# Mutating a nanobody against a BolA family transcriptional regulator

The target, a BolA family transcriptional regulator from unclassified Candidatus Melainabacteria: MITLLEIENKINQKLKTIHLEVIDLRGGDHIQVIAVSPDFENKSLIDQHKIIYEILSLEMKSNVIHALTLKTYSPSQWEKVKPGFKKELGHEI

The starting nanobody, numbered sequentially along its chain: QVQLQESGGGLVQAGGSLRLSCAASGYISSFNAVGWYRQAPGKEREFVAAIRNDGVTIYADSVKGRFTISRDNAKNTVYLQMNSLKPEDTAVYYCAALGRRITGKDYWGQGTQVTVSS

Predicted starting complex, target first:
Amino acid sequence: MITLLEIENKINQKLKTIHLEVIDLRGGDHIQVIAVSPDFENKSLIDQHKIIYEILSLEMKSNVIHALTLKTYSPSQWEKVKPGFKKELGHEI
Amino acid sequence: QVQLQESGGGLVQAGGSLRLSCAASGYISSFNAVGWYRQAPGKEREFVAAIRNDGVTIYADSVKGRFTISRDNAKNTVYLQMNSLKPEDTAVYYCAALGRRITGKDYWGQGTQVTVSS
């Protein structure tokens, strides 16, 4: 059994994140990771996801994490999406 | 609520140095990170550097090796030492306190102008 904090710490040990959120979607073994990191800059979505899968490979192989859902962004990508409420409100006004 | 005040901007020749300060009126260690973003005219705001609550420093590739972020908790202040400045570094620099939740509110300063002449 692994805690959300343990998952968070494993990711932050290997990946320099400016935002990281680890969410239990179901049963403590269906996990969502949302991460923003400059280490994702100039990488495809597939390559960004591979970084997280490698960090958590033991937990995936052991089925401690049964399902892993990833949302990954470089800082450049995040700047385009993060002002969603405010930016969309400003455009519609 | 946190208020952030940037200072230390100005005009400098290429190759020069500036040190930016971001003084906070609230306790910045309660946020996930405090960092610097910049925006040049006609461009989108871009990430420059951040220091996480656990002390980890994070840099955009474009500034690695030239810029250094640091924090003084006693003064509730974050610094950005900018060395080997280039005309491409010309922008308004904003300090930001980044909330612990990715969907939560970030707090922004008013900005300080940095102009690097060739």

All structures and binding effects here come from computation rather than measurement.

## I58K+L98T

The nanobody's Ile58, in CDR2, rested against the target's Lys16, Ile18 and Pro38, while Leu98, in CDR3, grazed target Ile18 and His19. Together the mutations were computed to be strongly unfavorable, and the mutant could not be placed reliably on the target. Both swapped a hydrophobic side chain for a polar one, so either could have been responsible.

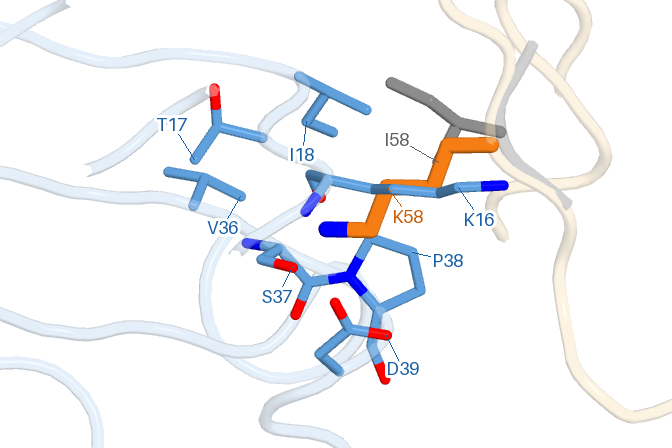
I58K on the earlier pose, with the old side chain gray, the new one orange and target residues, including Lys16, Ile18 and Pro38, blue. Dashes in these pictures mark polar contacts in a single prediction; the text follows the consensus of the predictions, so the two can differ.

## L98M

This mutation replaced only Leu98, with its light touch on target Ile18 and His19. Computed binding went down. Methionine brushed only His19, although the nanobody's Thr103 now leaned on target Leu89. The flexible, unbranched side chain may have filled this spot less well than leucine.

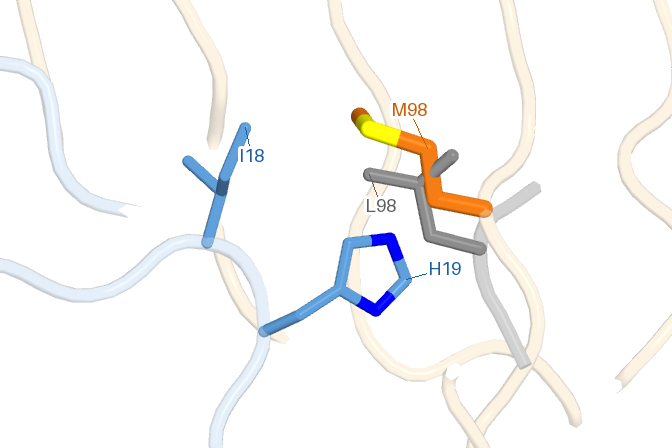
L98M beside target Ile18 and His19.

## R52L

Arg52, in CDR2, hydrogen-bonded to target Asn12 and Thr17, including the Thr17 backbone. Leucine was expected to hurt badly. No dependable binding mode emerged, probably because a shorter hydrocarbon side chain cannot supply arginine's hydrogen bonds.

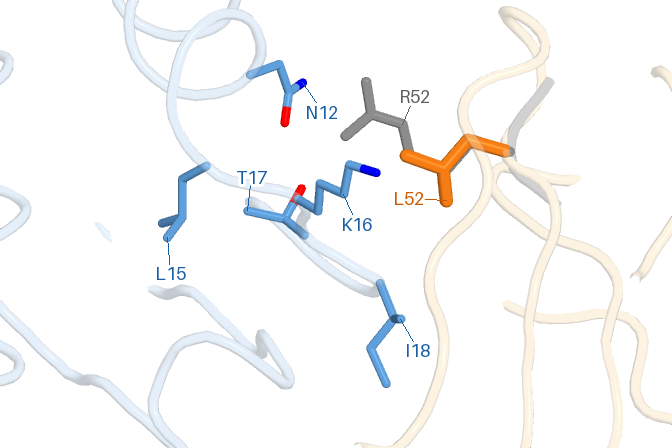
R52L on the earlier pose, near target Asn12 and Thr17.

## N32Y

Asn32, in CDR1, hydrogen-bonded to the backbone of target Ile18. With tyrosine there, computed binding rose sharply, and this mutant became the best design so far.

Tyr32 hydrogen-bonded to target Asn12 and Thr17 and lay along the stretch from Thr17 to Leu20. Its ring and hydroxyl probably suited a patch offering both nonpolar surface and polar partners. Elsewhere, the nanobody's Ile102 gained target Phe85 and left His19. The gain came even though Arg52 lost its hydrogen bond to target Asn12 and Arg101 its salt bridge to target Glu21.

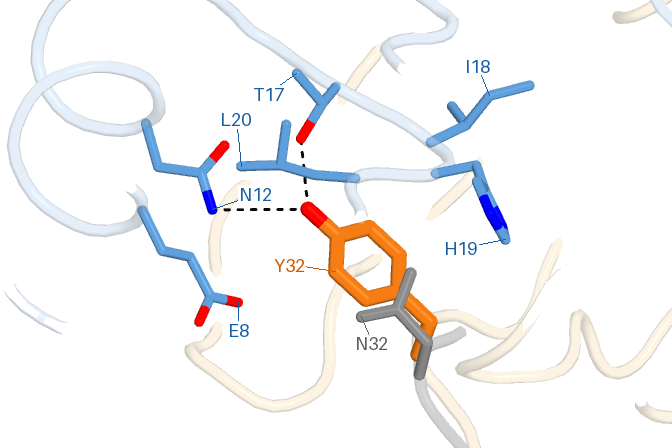
N32Y with target Asn12 and Thr17 through Leu20.

## I58H

With Tyr32 carried forward, this mutation replaced Ile58, still nestled against target Lys16, Ile18 and Pro38. It was computed to be highly unfavorable, and the mutant's placement was uncertain. A flat, polar imidazole was probably a poor match for the nonpolar surface of Ile18, Pro38 and the lysine's carbon chain.

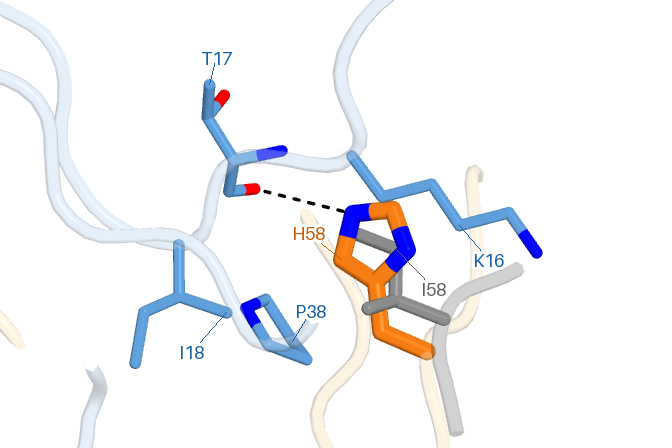
I58H near target Lys16, Ile18 and Pro38.

## T103A

Thr103, in CDR3, made only glancing contact with target Leu89. Computed binding stayed about the same, and alanine was not kept. Ala103 skimmed target Phe85 and Lys87, while the nanobody's Leu98 and Ile102 settled against target His19, and Ile102 also against Ile34. The threonine side chain apparently contributed little.

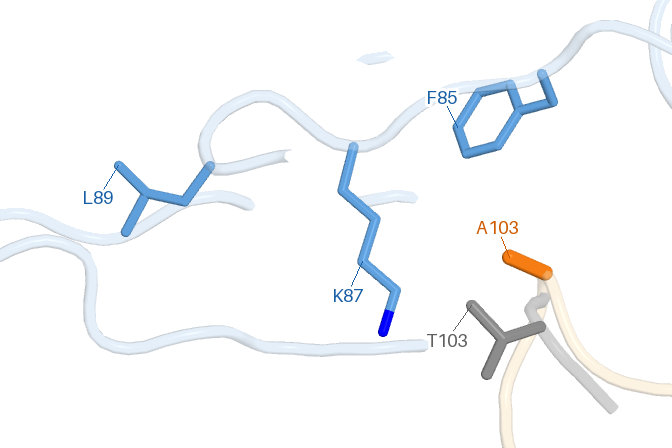
T103A among target Phe85, Lys87 and Leu89.

## I58K+R100L

Lysine again replaced Ile58 at the target's Lys16, Ile18 and Pro38, and leucine replaced CDR3's Arg100, which brushed target His19, Leu20 and Glu21. The pair was expected to hurt severely, and no convincing complex formed. A positive charge beside target Lys16 was a plausible cause, although losing Arg100 may also have mattered.

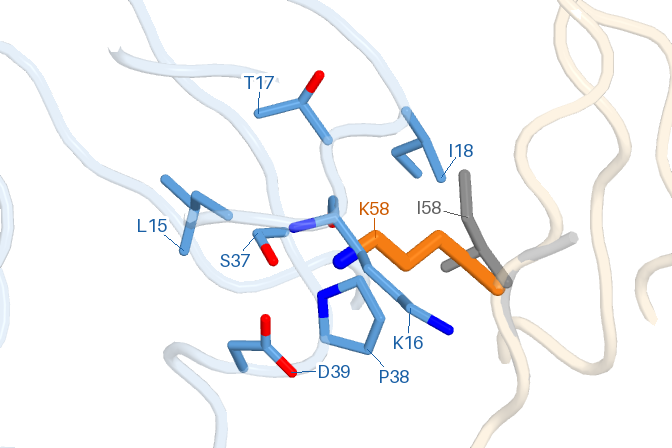
I58K on the earlier pose, near target Lys16, Ile18 and Pro38.

## I58A+K105P

Here Ile58, lying against target Lys16, Ile18 and Pro38, was shortened, and CDR3's Lys105, which had no lasting target contact, became proline. Computed binding fell steeply.

Ala58 still reached Lys16 and Pro38 but lost Ile18, and Pro105 only grazed target Lys86. New hydrogen bonds from Arg52 to the target backbone at Asn12 and Leu15 did not compensate, nor did Arg101's restored salt bridge to target Glu21. Alanine may have been too small, or proline may have constrained the loop.

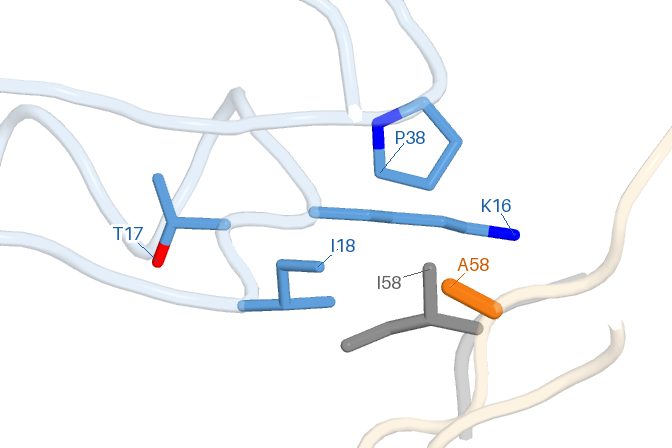
I58A beside target Lys16, Ile18 and Pro38.

## D106N

Asp106, in CDR3, formed a salt bridge with target Lys82. Asparagine was computed to be very unfavorable and left the nanobody without a reliable position. Because it keeps roughly the same shape while removing the charge, the charge was probably what mattered.

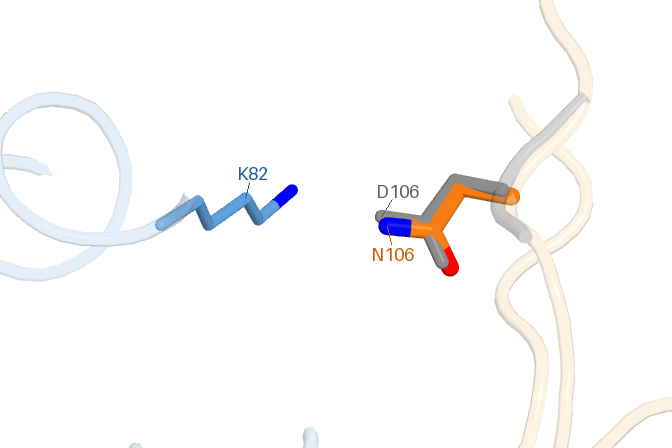
D106N on the earlier pose, next to target Lys82.

## Y32E+R52K

Both mutations fell on residues that hydrogen-bonded to target Thr17 and contacted Asn12, with Tyr32 also covering target Ile18 through Leu20. Computed binding dropped a long way.

The nanobody shifted, with Glu32 resting only on target His19 and Lys52 keeping only the bond to the Thr17 backbone. Its Phe47 gained a backbone hydrogen bond to target Ser76. Losing the aromatic ring and the guanidinium group probably loosened the hold on this patch, though their shares could not be separated.

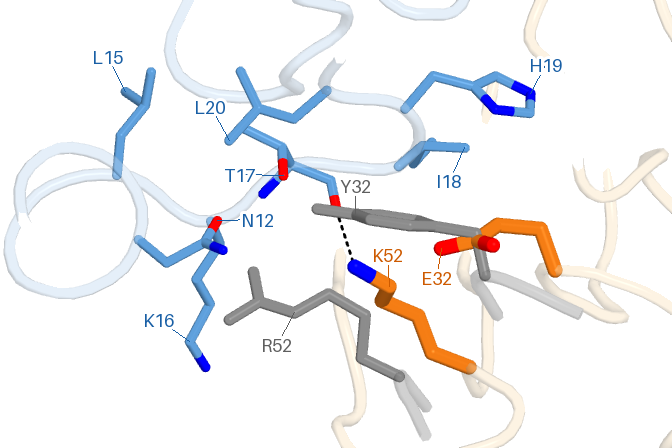
Y32E+R52K with target Asn12 and Thr17 through Leu20.

## G99T

Gly99, in CDR3, just grazed target His19. Threonine was expected to do substantial harm, and the mutant found no clear binding mode. So light a contact does not explain this, but the loop may have needed glycine's small size or backbone freedom.

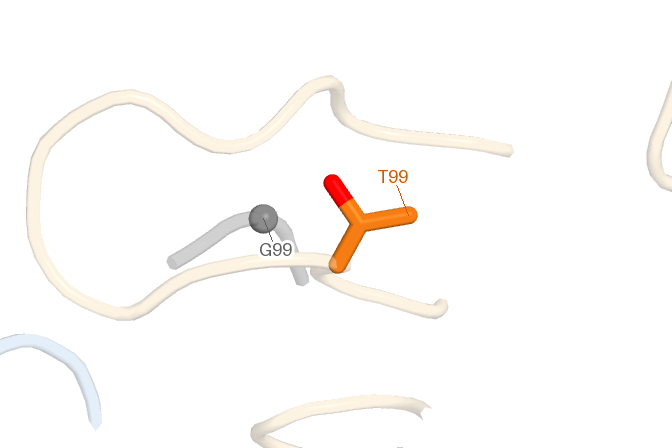
G99T on the earlier pose, with no target residue close enough to draw.

## I58T+G99Y

This mutant changed Ile58, seated against target Lys16, Ile18 and Pro38, along with Gly99, at the edge of target His19. The combination was computed to be strongly unfavorable. The nanobody bound in a different arrangement, with Thr58 hydrogen-bonding to the backbone of target Lys61 and Tyr99 brushing target Glu6. Either polarity at 58 or bulk at 99 could have dislodged it.

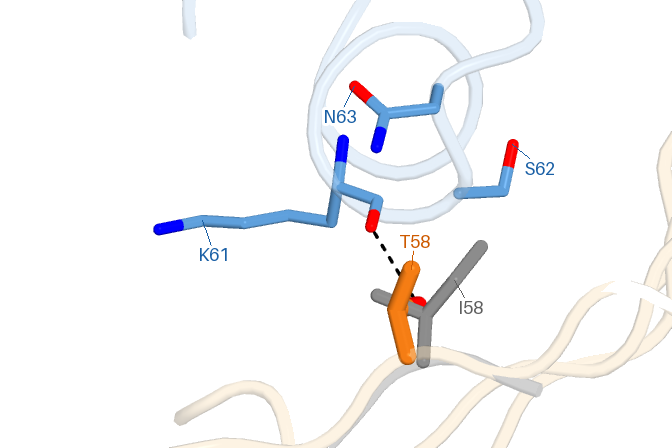
I58T near target Lys61, Ser62 and Asn63, with the old nanobody laid onto the new pose.

## Y32W

Tyr32 hydrogen-bonded to target Asn12 and Thr17 and stretched across Thr17 to Leu20. With tryptophan, computed binding went far down.

Trp32 touched Asn12 and bonded to the Thr17 backbone but no longer covered Ile18 through Leu20. The nanobody's Ile102 lost its backbone hydrogen bond to target Glu21, and a new salt bridge from Arg100 to target Glu8 did not rescue the mutant. Aromaticity alone seemed insufficient, with the site favoring tyrosine's size and hydroxyl.

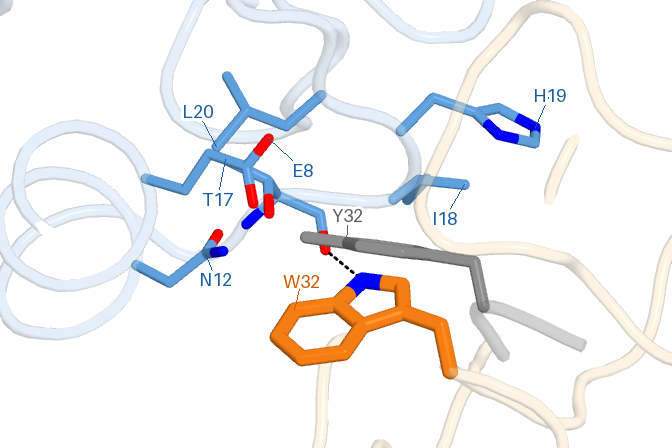
W replacing Y at position 32 (Y32W), with target Asn12 and Thr17 through Leu20.

## T103S+K105Y

In CDR3, Thr103 lightly touched target Leu89, and Lys105 had no steady partner. The two mutations were expected to help, and the mutant became the best design so far.

Ser103 only skimmed target Phe85, whereas Tyr105 lay against target Lys87 and Leu89. Framework Arg45 gained a salt bridge to target Glu88, Gly99 a backbone hydrogen bond to target Lys86, and Ile102 a contact with target Ile34. A ring probably suited the leucine and the lysine's carbon chain, although this mutant alone could not apportion the credit.

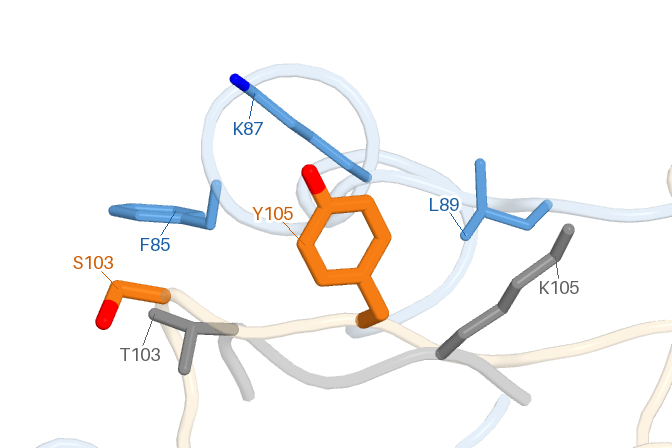
T103S+K105Y beside target Phe85, Lys87 and Leu89.

## Y32N+Y105K

With Ser103 retained, both tyrosines reverted to their starting residues. Tyr32 had engaged target Asn12 and Thr17 through Leu20, and Tyr105 target Lys87 and Leu89. The reversal was computed to be heavily unfavorable.

Asn32 returned to bonding with the target's Ile18 backbone, and Lys105 found no stable contact. The nanobody's Tyr37, Arg45 and Gly99 lost their links to target Glu79, Glu88 and Lys86, respectively. Serine at 103 evidently could not sustain the gains without the tyrosines.

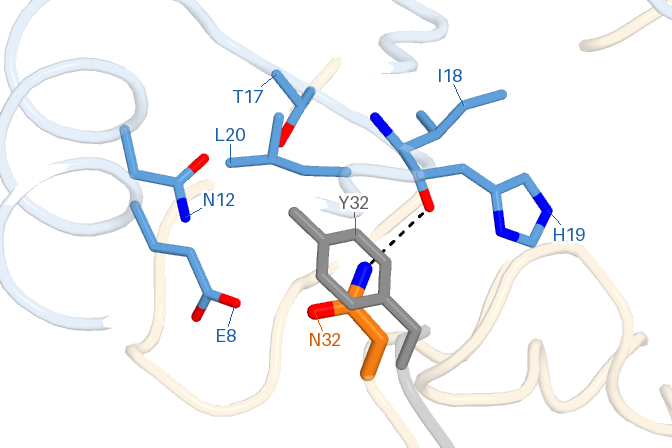
Y32N with target Asn12 and Thr17 through Leu20.

## I58S

In the design carrying Tyr32, Ser103 and Tyr105, Ile58 still sat against target Lys16, Ile18 and Pro38. Serine sent computed binding sharply down, and no trustworthy placement remained. Small and polar, it probably left this nonpolar patch uncovered, consistent with a need for a sizeable hydrophobic side chain.

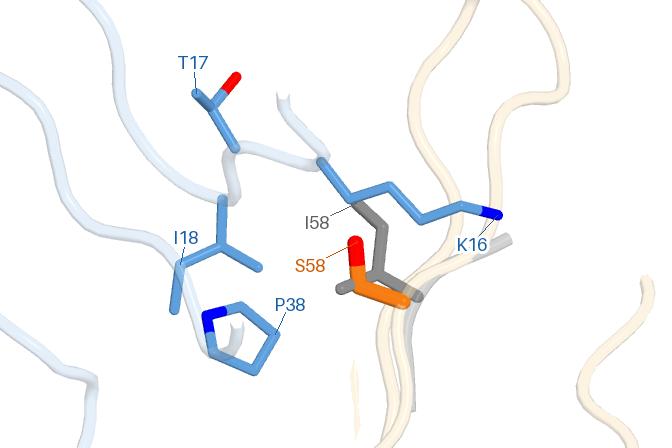
I58S on the earlier pose, near target Lys16, Ile18 and Pro38.

## I102D

Ile102, in CDR3, fitted against target Glu21, Ile34, Trp78 and Phe85, and its backbone hydrogen-bonded to Glu21. Aspartate was expected to hurt greatly. Asp102 kept none of these interactions and brought its negative charge close to that of Glu21. Repulsion and lost hydrophobic contact probably both contributed.

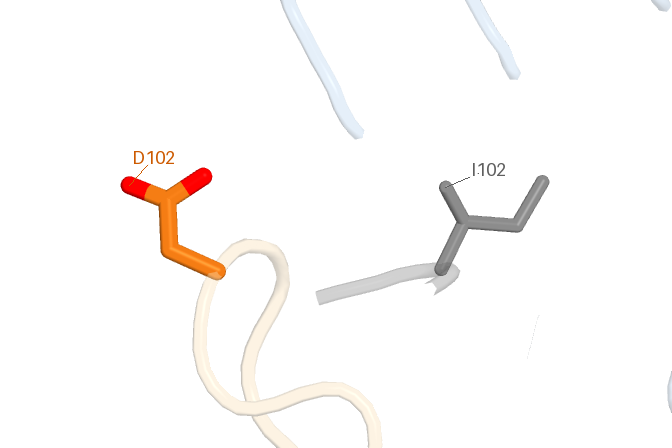
I102D, with the old nanobody laid onto the new pose and no target residue close enough to draw.

## Y107D

Tyr107, in CDR3, leaned on target Leu89. Computed binding declined steeply with aspartate.

Asp107 made no lasting contact, and the nanobody shifted. Its Glu44 gained a salt bridge to target Lys80, but Arg45 lost its bridge to target Glu88 and Thr57 its backbone hydrogen bond to target Lys16. A short, charged side chain probably could not replace a ring against leucine.

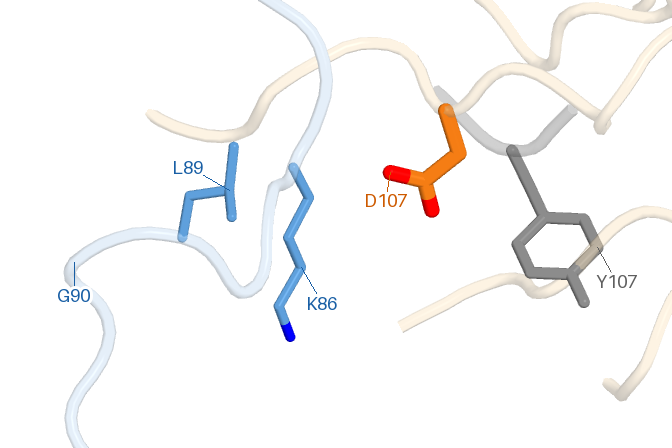
Y107D near target Lys86, Leu89 and Gly90.

## Y105L

Tyr105 lay against target Lys87 and Leu89. Replacing it with leucine was computed to be strongly unfavorable.

Leu105 merely brushed target Phe85 and Glu88. Again, Arg45 lost its salt bridge to target Glu88 and Thr57 its bond to target Lys16. With Ser103 unchanged, this mutant showed that the tyrosine itself mattered in the prediction. Neither leucine nor lysine held the same contacts, which suggested a need for the broad ring.

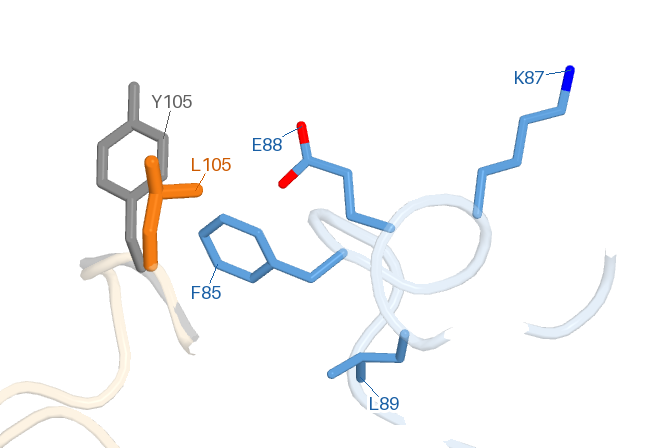
Y105L among target Phe85, Lys87, Glu88 and Leu89.

## The final design

The best design overall carried N32Y+T103S+K105Y. It was predicted to bind far better than the starting nanobody, and its interface was modelled with confidence.

Its sequence: QVQLQESGGGLVQAGGSLRLSCAASGYISSFYAVGWYRQAPGKEREFVAAIRNDGVTIYADSVKGRFTISRDNAKNTVYLQMNSLKPEDTAVYYCAALGRRISGYDYWGQGTQVTVSS

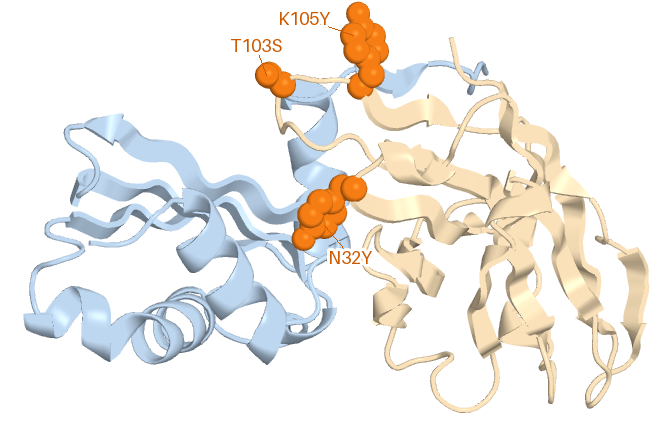
The whole final complex, with the target pale blue, the nanobody pale orange and the side chains that differ from the start as orange spheres.

## What this target wants from a binder

Around target Asn12 and Lys16 through Leu20, the predictions favored tyrosine at nanobody position 32, combining surface coverage with hydrogen bonds. They also favored arginine at 52 to bond with target Thr17, and isoleucine at 58 against target Lys16, Ile18 and Pro38.

In CDR3, they favored hydrophobic Ile102 against target Ile34, Trp78 and Phe85, tyrosines at 105 and 107 against target Leu89, and a negative charge at 106, which in the final model paired with target Lys82 and Lys86. The backbones of Gly104, Asp106 and Trp108 hydrogen-bonded to the target backbone at Lys87 and Leu89, while framework Arg45 formed salt bridges with target Glu79 and Glu88. Position 103 appeared tolerant of small residues.

The predictions disfavored polar replacements at 58, aspartate at 102 or 107, and side chains added at Gly99. Even similar residues, such as methionine at 98, tryptophan at 32 and asparagine at 106, lowered computed binding, so a matching chemical class was not enough without the right shape and charge.